Design review of a minibinder against a helix-turn-helix type 11 domain-containing protein

The target was a helix-turn-helix type 11 domain-containing protein from Nitritalea halalkaliphila, or possibly one domain of it.

Target sequence: MPMELFLQIERIKFLNQLLLQENTGPPEALAARLGISRSKLYAILEELRDIGLEIQYSRRRQTFYFQEGSRLQLEVHIRIIKKNRASA

Starting binder sequence: PSPEELVDELIDFLESKEFDYTFTGDDDEQFEAIKEFFKKMDEIYSKLSPEGKKKFKKLLDENIEISFTIKPVKEKDD

Predicted starting complex, target first:
Amino acid sequence: MPMELFLQIERIKFLNQLLLQENTGPPEALAARLGISRSKLYAILEELRDIGLEIQYSRRRQTFYFQEGSRLQLEVHIRIIKKNRASA
Amino acid sequence: PSPEELVDELIDFLESKEFDYTFTGDDDEQFEAIKEFFKKMDEIYSKLSPEGKKKFKKLLDENIEISFTIKPVKEKDD
Repeated sequence: MPMELFLQIERIKFLNQLLLQENTGPPEALAARLGISRSKLYAILEELRDIGLEIQYSRRRQTFYFQEGSRLQLEVHIRIIKKNRASA
Repeated sequence: PSPEELVDELIDFLESKEFDYTFTGDDDEQFEAIKEFFKKMDEIYSKLSPEGKKKFKKLLDENIEISFTIKPVKEKDD
């Protein structure tokens, strides 16, 4: 389903915004805001850590946050594949 | 309409716009355009038979490149 891919992209964009604002809430609240389970949330966070993002959790502040200037960049490219159109 | 005609409509939509989206906090207008593109594809997909869906997917893959990248960014010193 095309919309399933977009929902994944939108989820990552929203997570990134909350991390930058340091306003995610505790794990249960963040998972609920993303529309996923806690276990799925931790899987996503582990994948992000695997690619080199420094994401930590503060109990005092009740938020996940980026550490040491680590930031997530999201890129989406949609382009027409340019070949000989006249052969159509 | 046939799957071929529907892909042609998507191509015409893309030719009127170019989508290169990088989230830096600056341009959410382009993200809304990407969302609109996916909405159009989903509407088309939902109306097609199982056979039409397979053909539509193949034609999309042959005519449109979609890439999605997540990567870490380090802050610049200067």

Every structure described here, and every gain, loss or lack of change in binding, was computed rather than measured.

Introduced into the starting binder, Y21L, F23Y, F31E and D42I were a predicted setback for binding. Binder Phe31 had rested against target Phe6, Glu10 and Lys13. Glutamate gave up that packing for a salt bridge to Lys13 and an unfavorable approach to Glu10, probably a poor exchange. The backbone pairing of binder positions 21 and 23 also slid along the target strand. The starting design was kept.

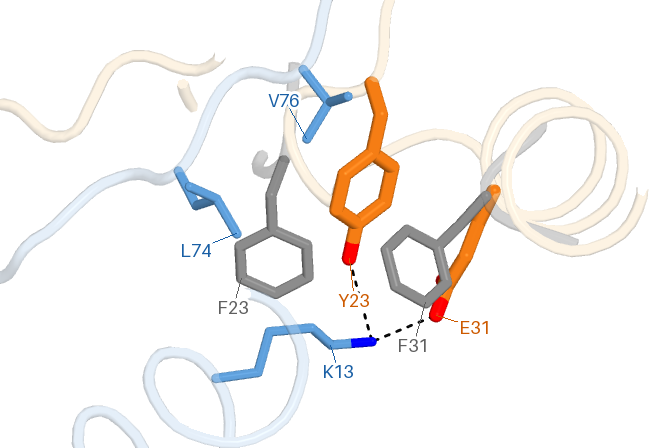
F23Y and F31E near target Lys13, Leu74 and Val76, with the old binder laid onto the new pose, old side chains gray, new ones orange and target residues blue. Only one of the repeated predictions is pictured each time, with dashes for its possible hydrogen bonds; only those that persist from model to model count as bonds in the text.

In the F23L, G25T, E65A and F68Y variant, predicted recognition of the target was better. On the binder's strand, Tyr68 kept the phenylalanine's contacts with target Ile9, Leu74 and Val76 and also reached Leu5, Gln8 and Ile12. In the binder's loop, Thr25 hydrogen-bonded to the backbone of target Leu74, where glycine had made no lasting contact, while Leu23 paired with target Val76. Either region could explain the gain. All four substitutions were carried forward.

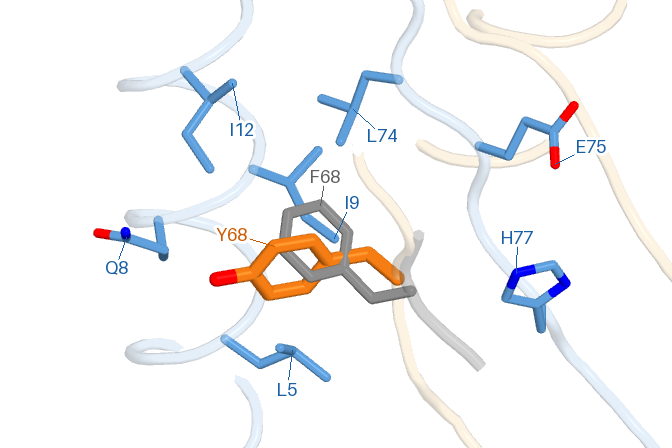
F68Y among target Leu5, Gln8, Ile9, Ile12 and Leu74.

The D8A, L23R and Y68W variant was predicted to leave the binder less able to bind the target, and was dropped. Binder position 8 stayed out of contact, and Arg23 preserved the backbone bond to target Val76. Trp68 lost the tyrosine's contact with target Gln8, suggesting that the bulkier ring fitted this site less well.

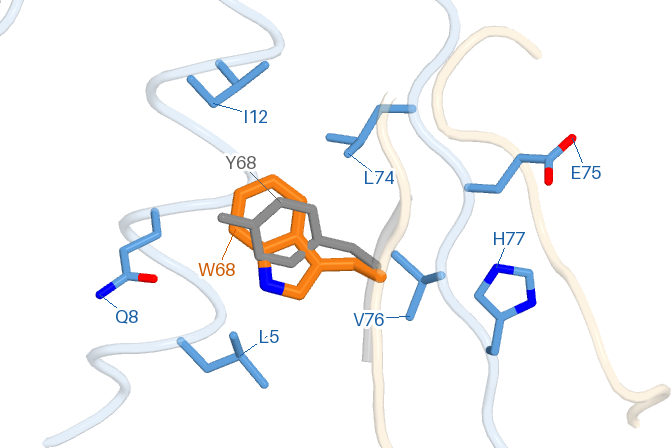
Y68W beside target Leu5, Gln8, Ile12, Leu74 and Val76.

Made together, T22P, T24N, F31W and I70M were a predicted improvement for binding. In the binder's second helix, Trp31 covered target Phe6, Ile9, Glu10 and Lys13, whereas phenylalanine in the best design so far had reached only Lys13. Binder Met70 exchanged target Ile51 for Glu47 while staying against Ile12, Leu48 and Leu72. The broad indole face was a plausible source of the gain, though it was not tested alone. This variant became the best design so far.

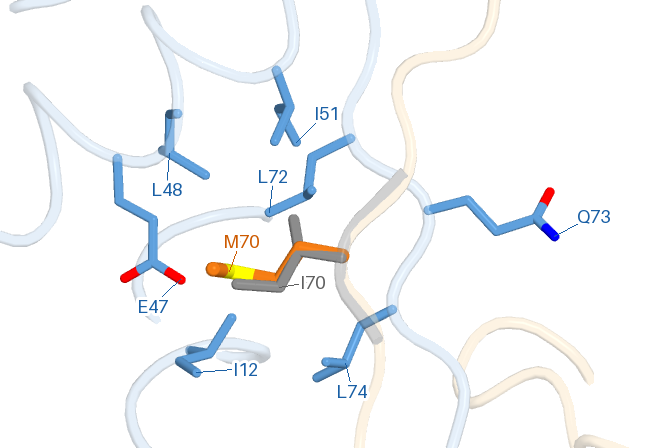
I70M among target Ile12, Glu47, Leu48, Ile51 and Leu72.

With T25H, A65S and M70I, modelled recognition of the target was poorer, and the variant was set aside. Binder His25 still touched target Leu74 but lost the threonine's main-chain pairing with it. Binder Ile70 moved back from target Glu47 to Ile51, and binder Tyr68 lost target Ile12. Since Ser65 kept the alanine's contacts, the changes at binder positions 25 and 70 were the likelier causes.

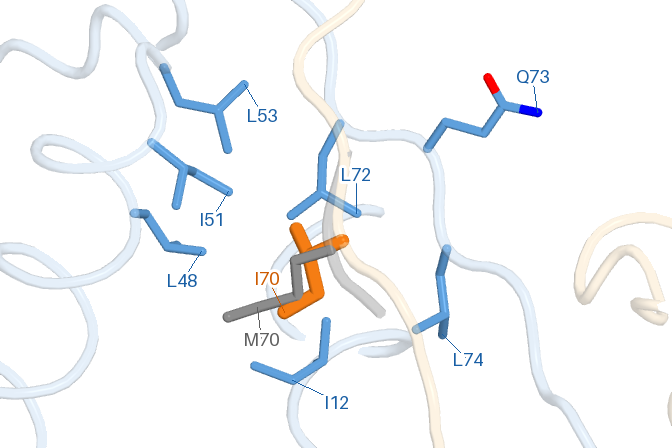
M70I among target Ile12, Leu48, Ile51 and Leu72.

The F19R, P22G and D42P variant was expected to leave the binder about as able to bind as before. Binder Arg19 lost the phenylalanine's packing against target Ile78, and Gly22 only grazed target Glu75, while Pro42 still met target Met3. These loop side-chain contacts appeared dispensable. The best design so far was unchanged.

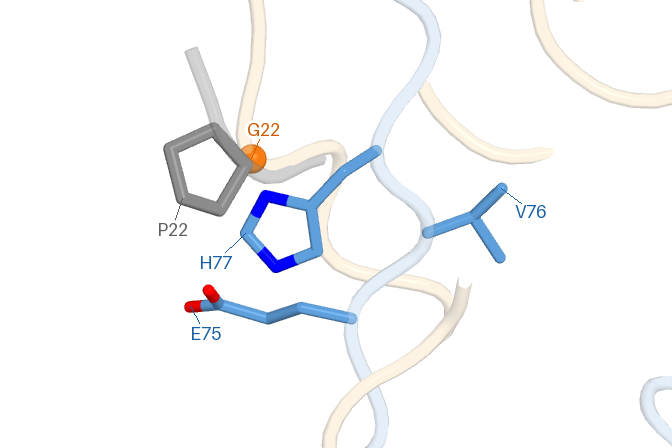
P22G near target Glu75, Val76 and His77.

Introduced into the best design so far, Y21R, L60F and P72A were neutral for predicted binding and were not kept. Phe60, in the binder's third helix, gained a contact with target Pro2, while binder Ala72 lay against target Gly52 and Leu53 instead of Ile51 and Leu53. Binder position 21 remained peripheral. The changes may each have been minor, or may have cancelled.

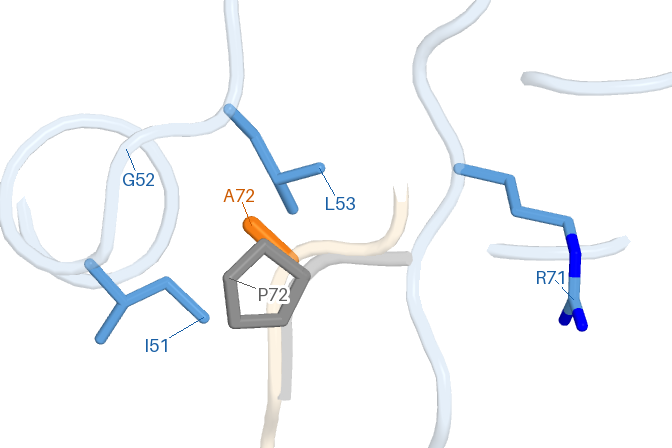
P72A beside target Ile51, Gly52 and Leu53.

In the N24Y, E62R and I64M variant, computed recognition of the target was intact but no better. Binder Tyr24 lay across target Gln73 and Glu75, which asparagine had only brushed, and binder positions 62 and 64 stayed at the fringe near target Ile81. Covering those polar side chains seemed to add little, and nothing was carried forward.

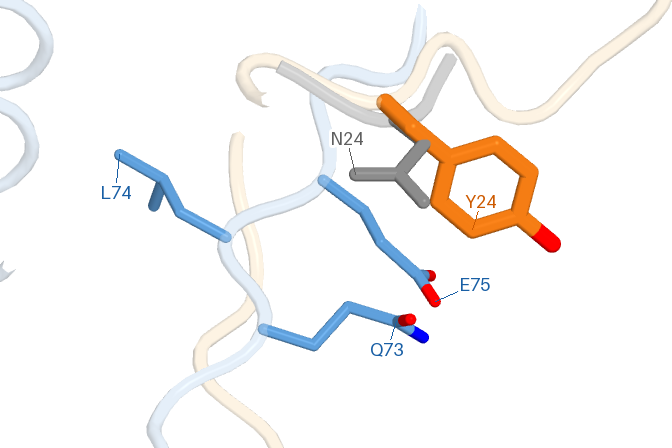
N24Y beside target Gln73, Leu74 and Glu75.

The D20E, I66L, S67E and M70L variant was predicted to bind about as well as the best design so far, which stayed in place. Binder Leu66 retained target Leu5 and Ile78, and binder Leu70 kept target Ile12, Glu47 and Leu72 but lost Leu48. Binder Glu67 added packing against target His77. Both hydrophobic strand positions apparently accepted another side chain of similar size.

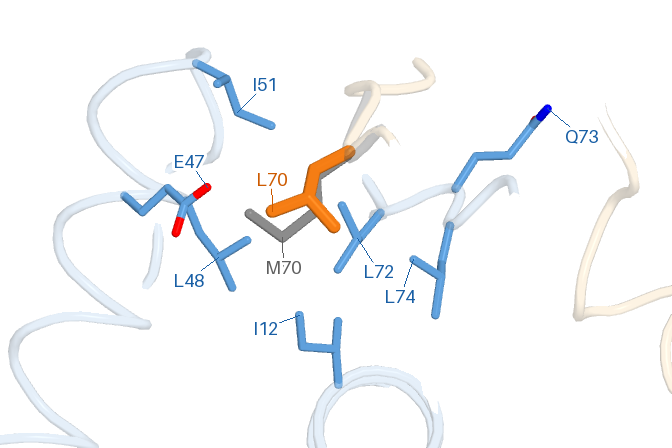
M70L among target Ile12, Glu47, Leu48 and Leu72.

Together, D20Y, L23T, F37Y and A65L were a large setback for predicted binding and were discarded. Binder Tyr37 lost the phenylalanine's contact with target Ile78, perhaps because a hydroxyl suited that nonpolar spot poorly. The binder's unchanged Thr25 also lost its packing and main-chain pairing with target Leu74, suggesting a displaced loop. Binder Leu65 kept the alanine's contacts with target Arg79 and Ile81.

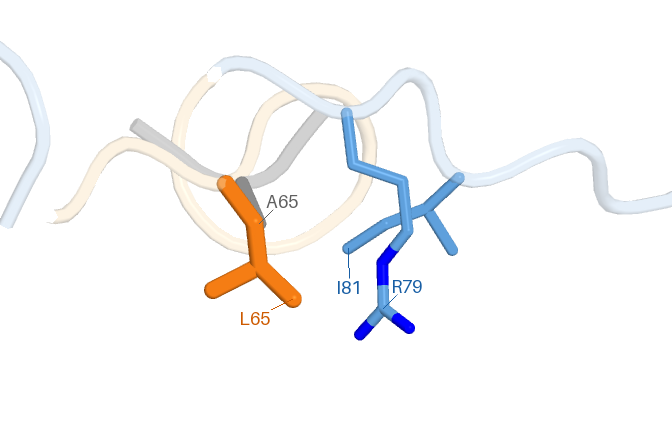
A65L beside target Arg79 and Ile81.

In the D20L, I66M and T69H variant, predicted recognition of the target was essentially unchanged. Binder His69 kept its backbone bond to target Glu75 and added a hydrogen bond and packing with target His77. Binder Met66 held target Ile78 but lost Leu5. The added polar contact brought no net benefit in this combination, and the variant was not adopted.

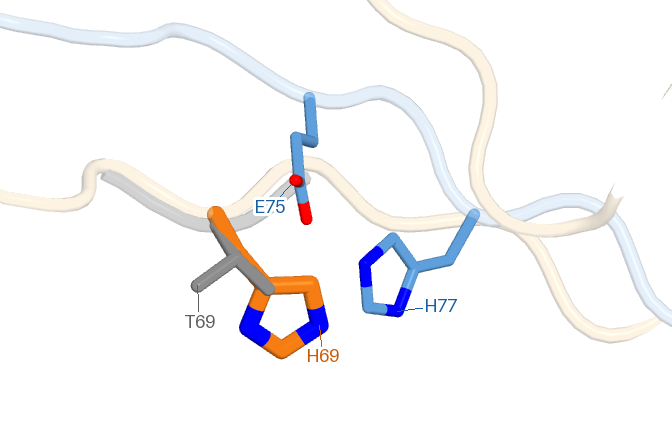
T69H beside target Glu75 and His77.

The Y21R, A65S and T69S variant was modelled as leaving the binder about equally able to bind, and was not kept. Binder Ser65 and Ser69 preserved the backbone bonds to target Arg79 and Glu75, and Ser69 added a hydrogen bond to target His77. These strand positions seemed to work mainly through their backbone, which serine supplied equally well.

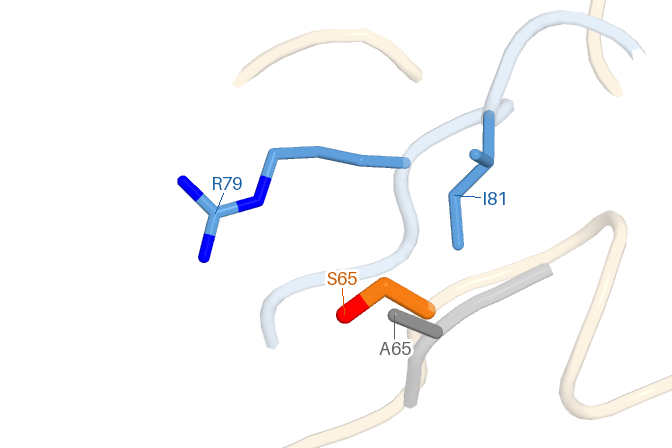
A65S beside target Arg79 and Ile81.

Introduced as a set, D26Y, N63Y, Y68W and K71N were a large predicted setback and were rejected. Binder Trp68 lost target Leu5 and Gln8, the nearby binder Met70 lost target Ile12, and Asn71 gave up the salt bridge to target Glu75. New contacts from binder Tyr26 to target Lys13 and Asn16, and from binder Tyr63 to target Lys82 through Arg85, did not compensate. Tryptophan at position 68 was again a suspect, without being isolated.

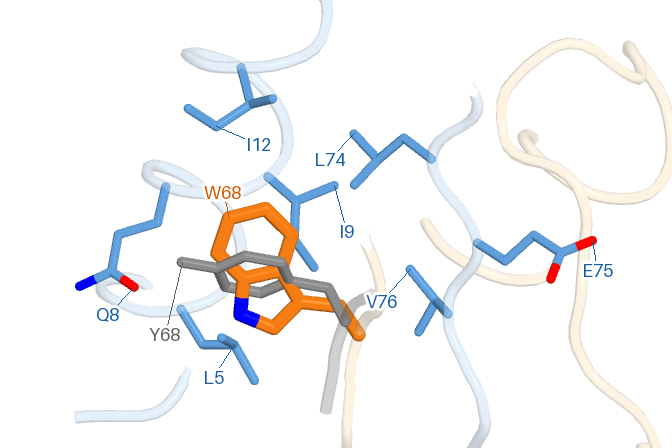
Y68W among target Leu5, Gln8, Ile9, Ile12 and Leu74.

In the L23V, T25M, I34M and Y68K variant, predicted recognition of the target was far poorer. Binder Lys68 touched only target Leu74, abandoning Leu5, Gln8, Ile9 and Ile12. A flexible, charged side chain was probably a poor replacement for a ring in this largely hydrophobic site. Binder Met25 also lacked the hydroxyl that had bonded to the backbone of target Leu74. The variant was dropped.

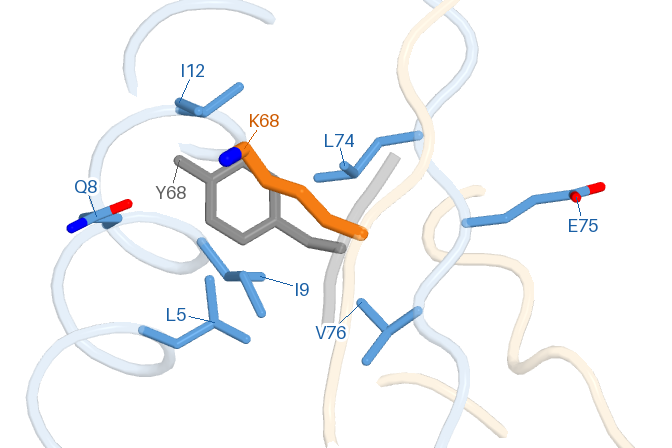
Y68K with target Leu5, Gln8, Ile9, Ile12 and Leu74.

The F19Y, T25I, K35R and F37L variant was expected to leave the binder less able to bind, and was not retained. Binder Ile25 touched target Lys13 and Leu74 but made none of the threonine's hydrogen bonds. Both residues branch at the beta carbon, so the comparison pointed to a role for the hydroxyl. Binder Tyr19 also lost target Ile78, whereas binder Arg35 and Leu37 kept their predecessors' contacts.

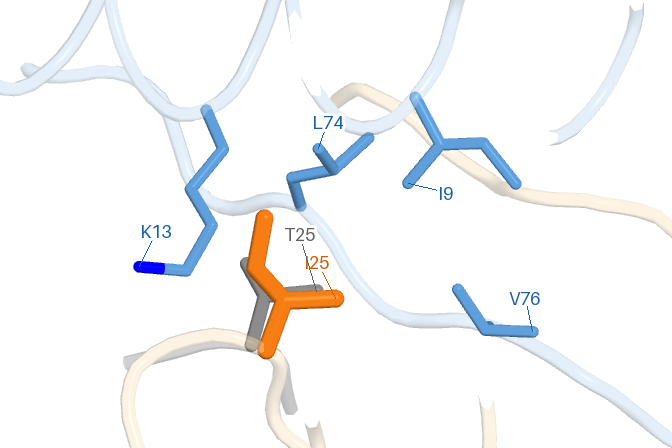
T25I near target Ile9, Lys13, Leu74 and Val76.

Combined, L23M, N24E, D42N and E75Q were a neutral change for computed binding and were left out. Near the binder's C-terminus, Gln75 lost a salt bridge to target Arg71 but kept its backbone bond to target Gly69. Binder Glu24 came close to the like charge of target Glu75. Neither apparent penalty registered, possibly because water screened these charges.

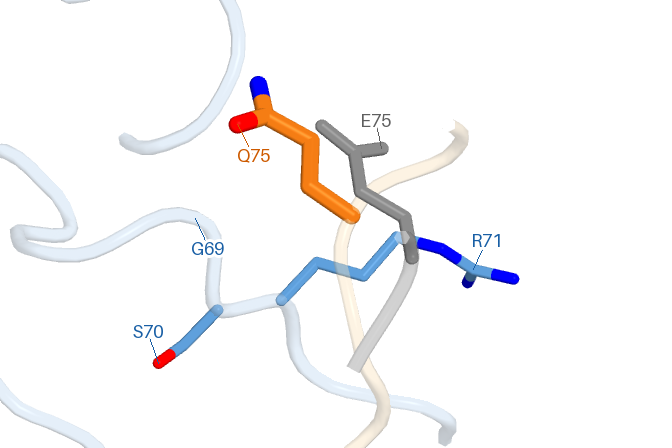
Binder E75Q near target Gly69, Ser70 and Arg71.

With I11L, Y21R, S67N and K71E, predicted recognition of the target was intact, and the best design so far stood. Binder Leu11 still met target Ile80. Binder Glu71 kept the backbone bond to target Gln73 while losing the salt bridge to target Glu75. Tolerance of this charge reversal suggested that the same lost bridge had not been the main problem in the K71N variant.

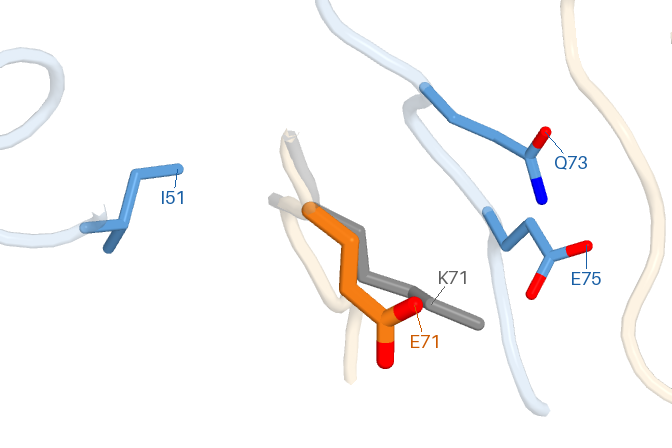
K71E near target Ile51, Gln73 and Glu75.

The D26Y, K35R, I66A and P72A variant was predicted to weaken binding and was set aside. Binder Ala66 touched target Pro2 but no longer reached Leu5 or Ile78. Leucine and methionine at that position, like P72A, had appeared in neutral variants, so lost hydrophobic bulk was a reasonable explanation. Binder Tyr26 could also have contributed, despite its hydrogen bond to target Asn16.

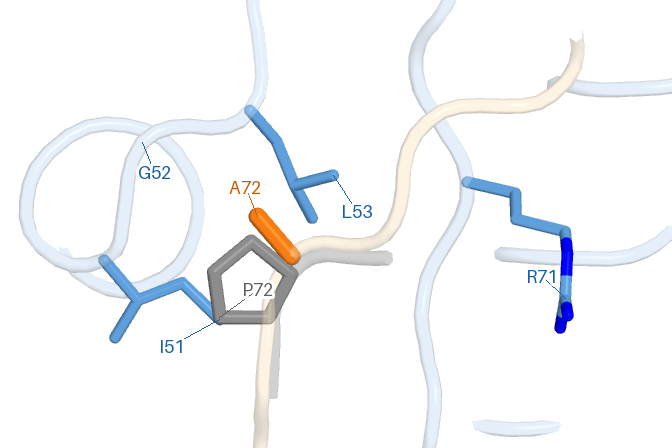
P72A with target Ile51, Gly52, Leu53 and Arg71.

Introduced into the best design so far, L14I, F19M and E43S were a predicted improvement for binding and were kept. Ile14, in the binder's first helix, met target Ile78 and Ile80 as leucine had. Binder Met19 only skimmed target Ile78, and Ser43 lay out of contact. Binder Asp20 gained packing against target Arg79, but the contacts did not clearly explain the gain.

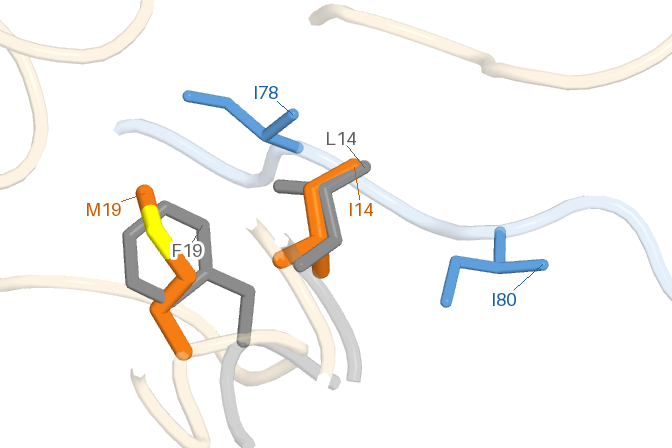
L14I and F19M beside target Ile78 and Ile80.

That variant was the best design overall, with a confidently modelled interface and far better predicted binding than the start. It carried L14I, F19M, T22P, F23L, T24N, G25T, F31W, E43S, E65A, F68Y and I70M.

Final sequence: PSPEELVDELIDFIESKEMDYPLNTDDDEQWEAIKEFFKKMDSIYSKLSPEGKKKFKKLLDENIAISYTMKPVKEKDD

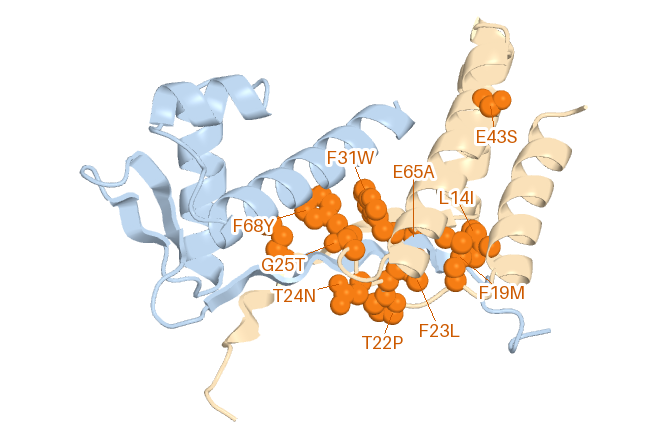
The whole final complex, with the target pale blue, the binder pale orange and side chains that differ from the start as orange spheres.

The predictions favored a binder that paired its backbone with the target's strand, running along target Arg71 to Arg79 with its own strand and meeting Leu74 and Val76 with a loop. They favored tyrosine at binder position 68, against target Leu5, Gln8, Ile9, Ile12 and Leu74, and threonine at 25, bonded to the backbone of target Leu74. They also favored tryptophan at binder position 31, across the target helix from Phe6 to Lys13, and medium-sized hydrophobic side chains at 66 and 70, with methionine or leucine at the latter. Nonpolar residues at binder positions 11, 14 and 37 covered target Ile78 and Ile80. Because substitutions always came in groups, each of these preferences was an inference.

The predictions argued against tryptophan or lysine at binder position 68, larger replacements for Thr25, glutamate at 31 and alanine at 66, and cast doubt on tyrosine at 26 or 37. They allowed variety at binder positions 67, 69 and 71 while the backbone bonds held, and showed little response to added contacts with target His77 or to lost peripheral salt bridges. Overall, they favored intact backbone pairing and closely fitted hydrophobic packing.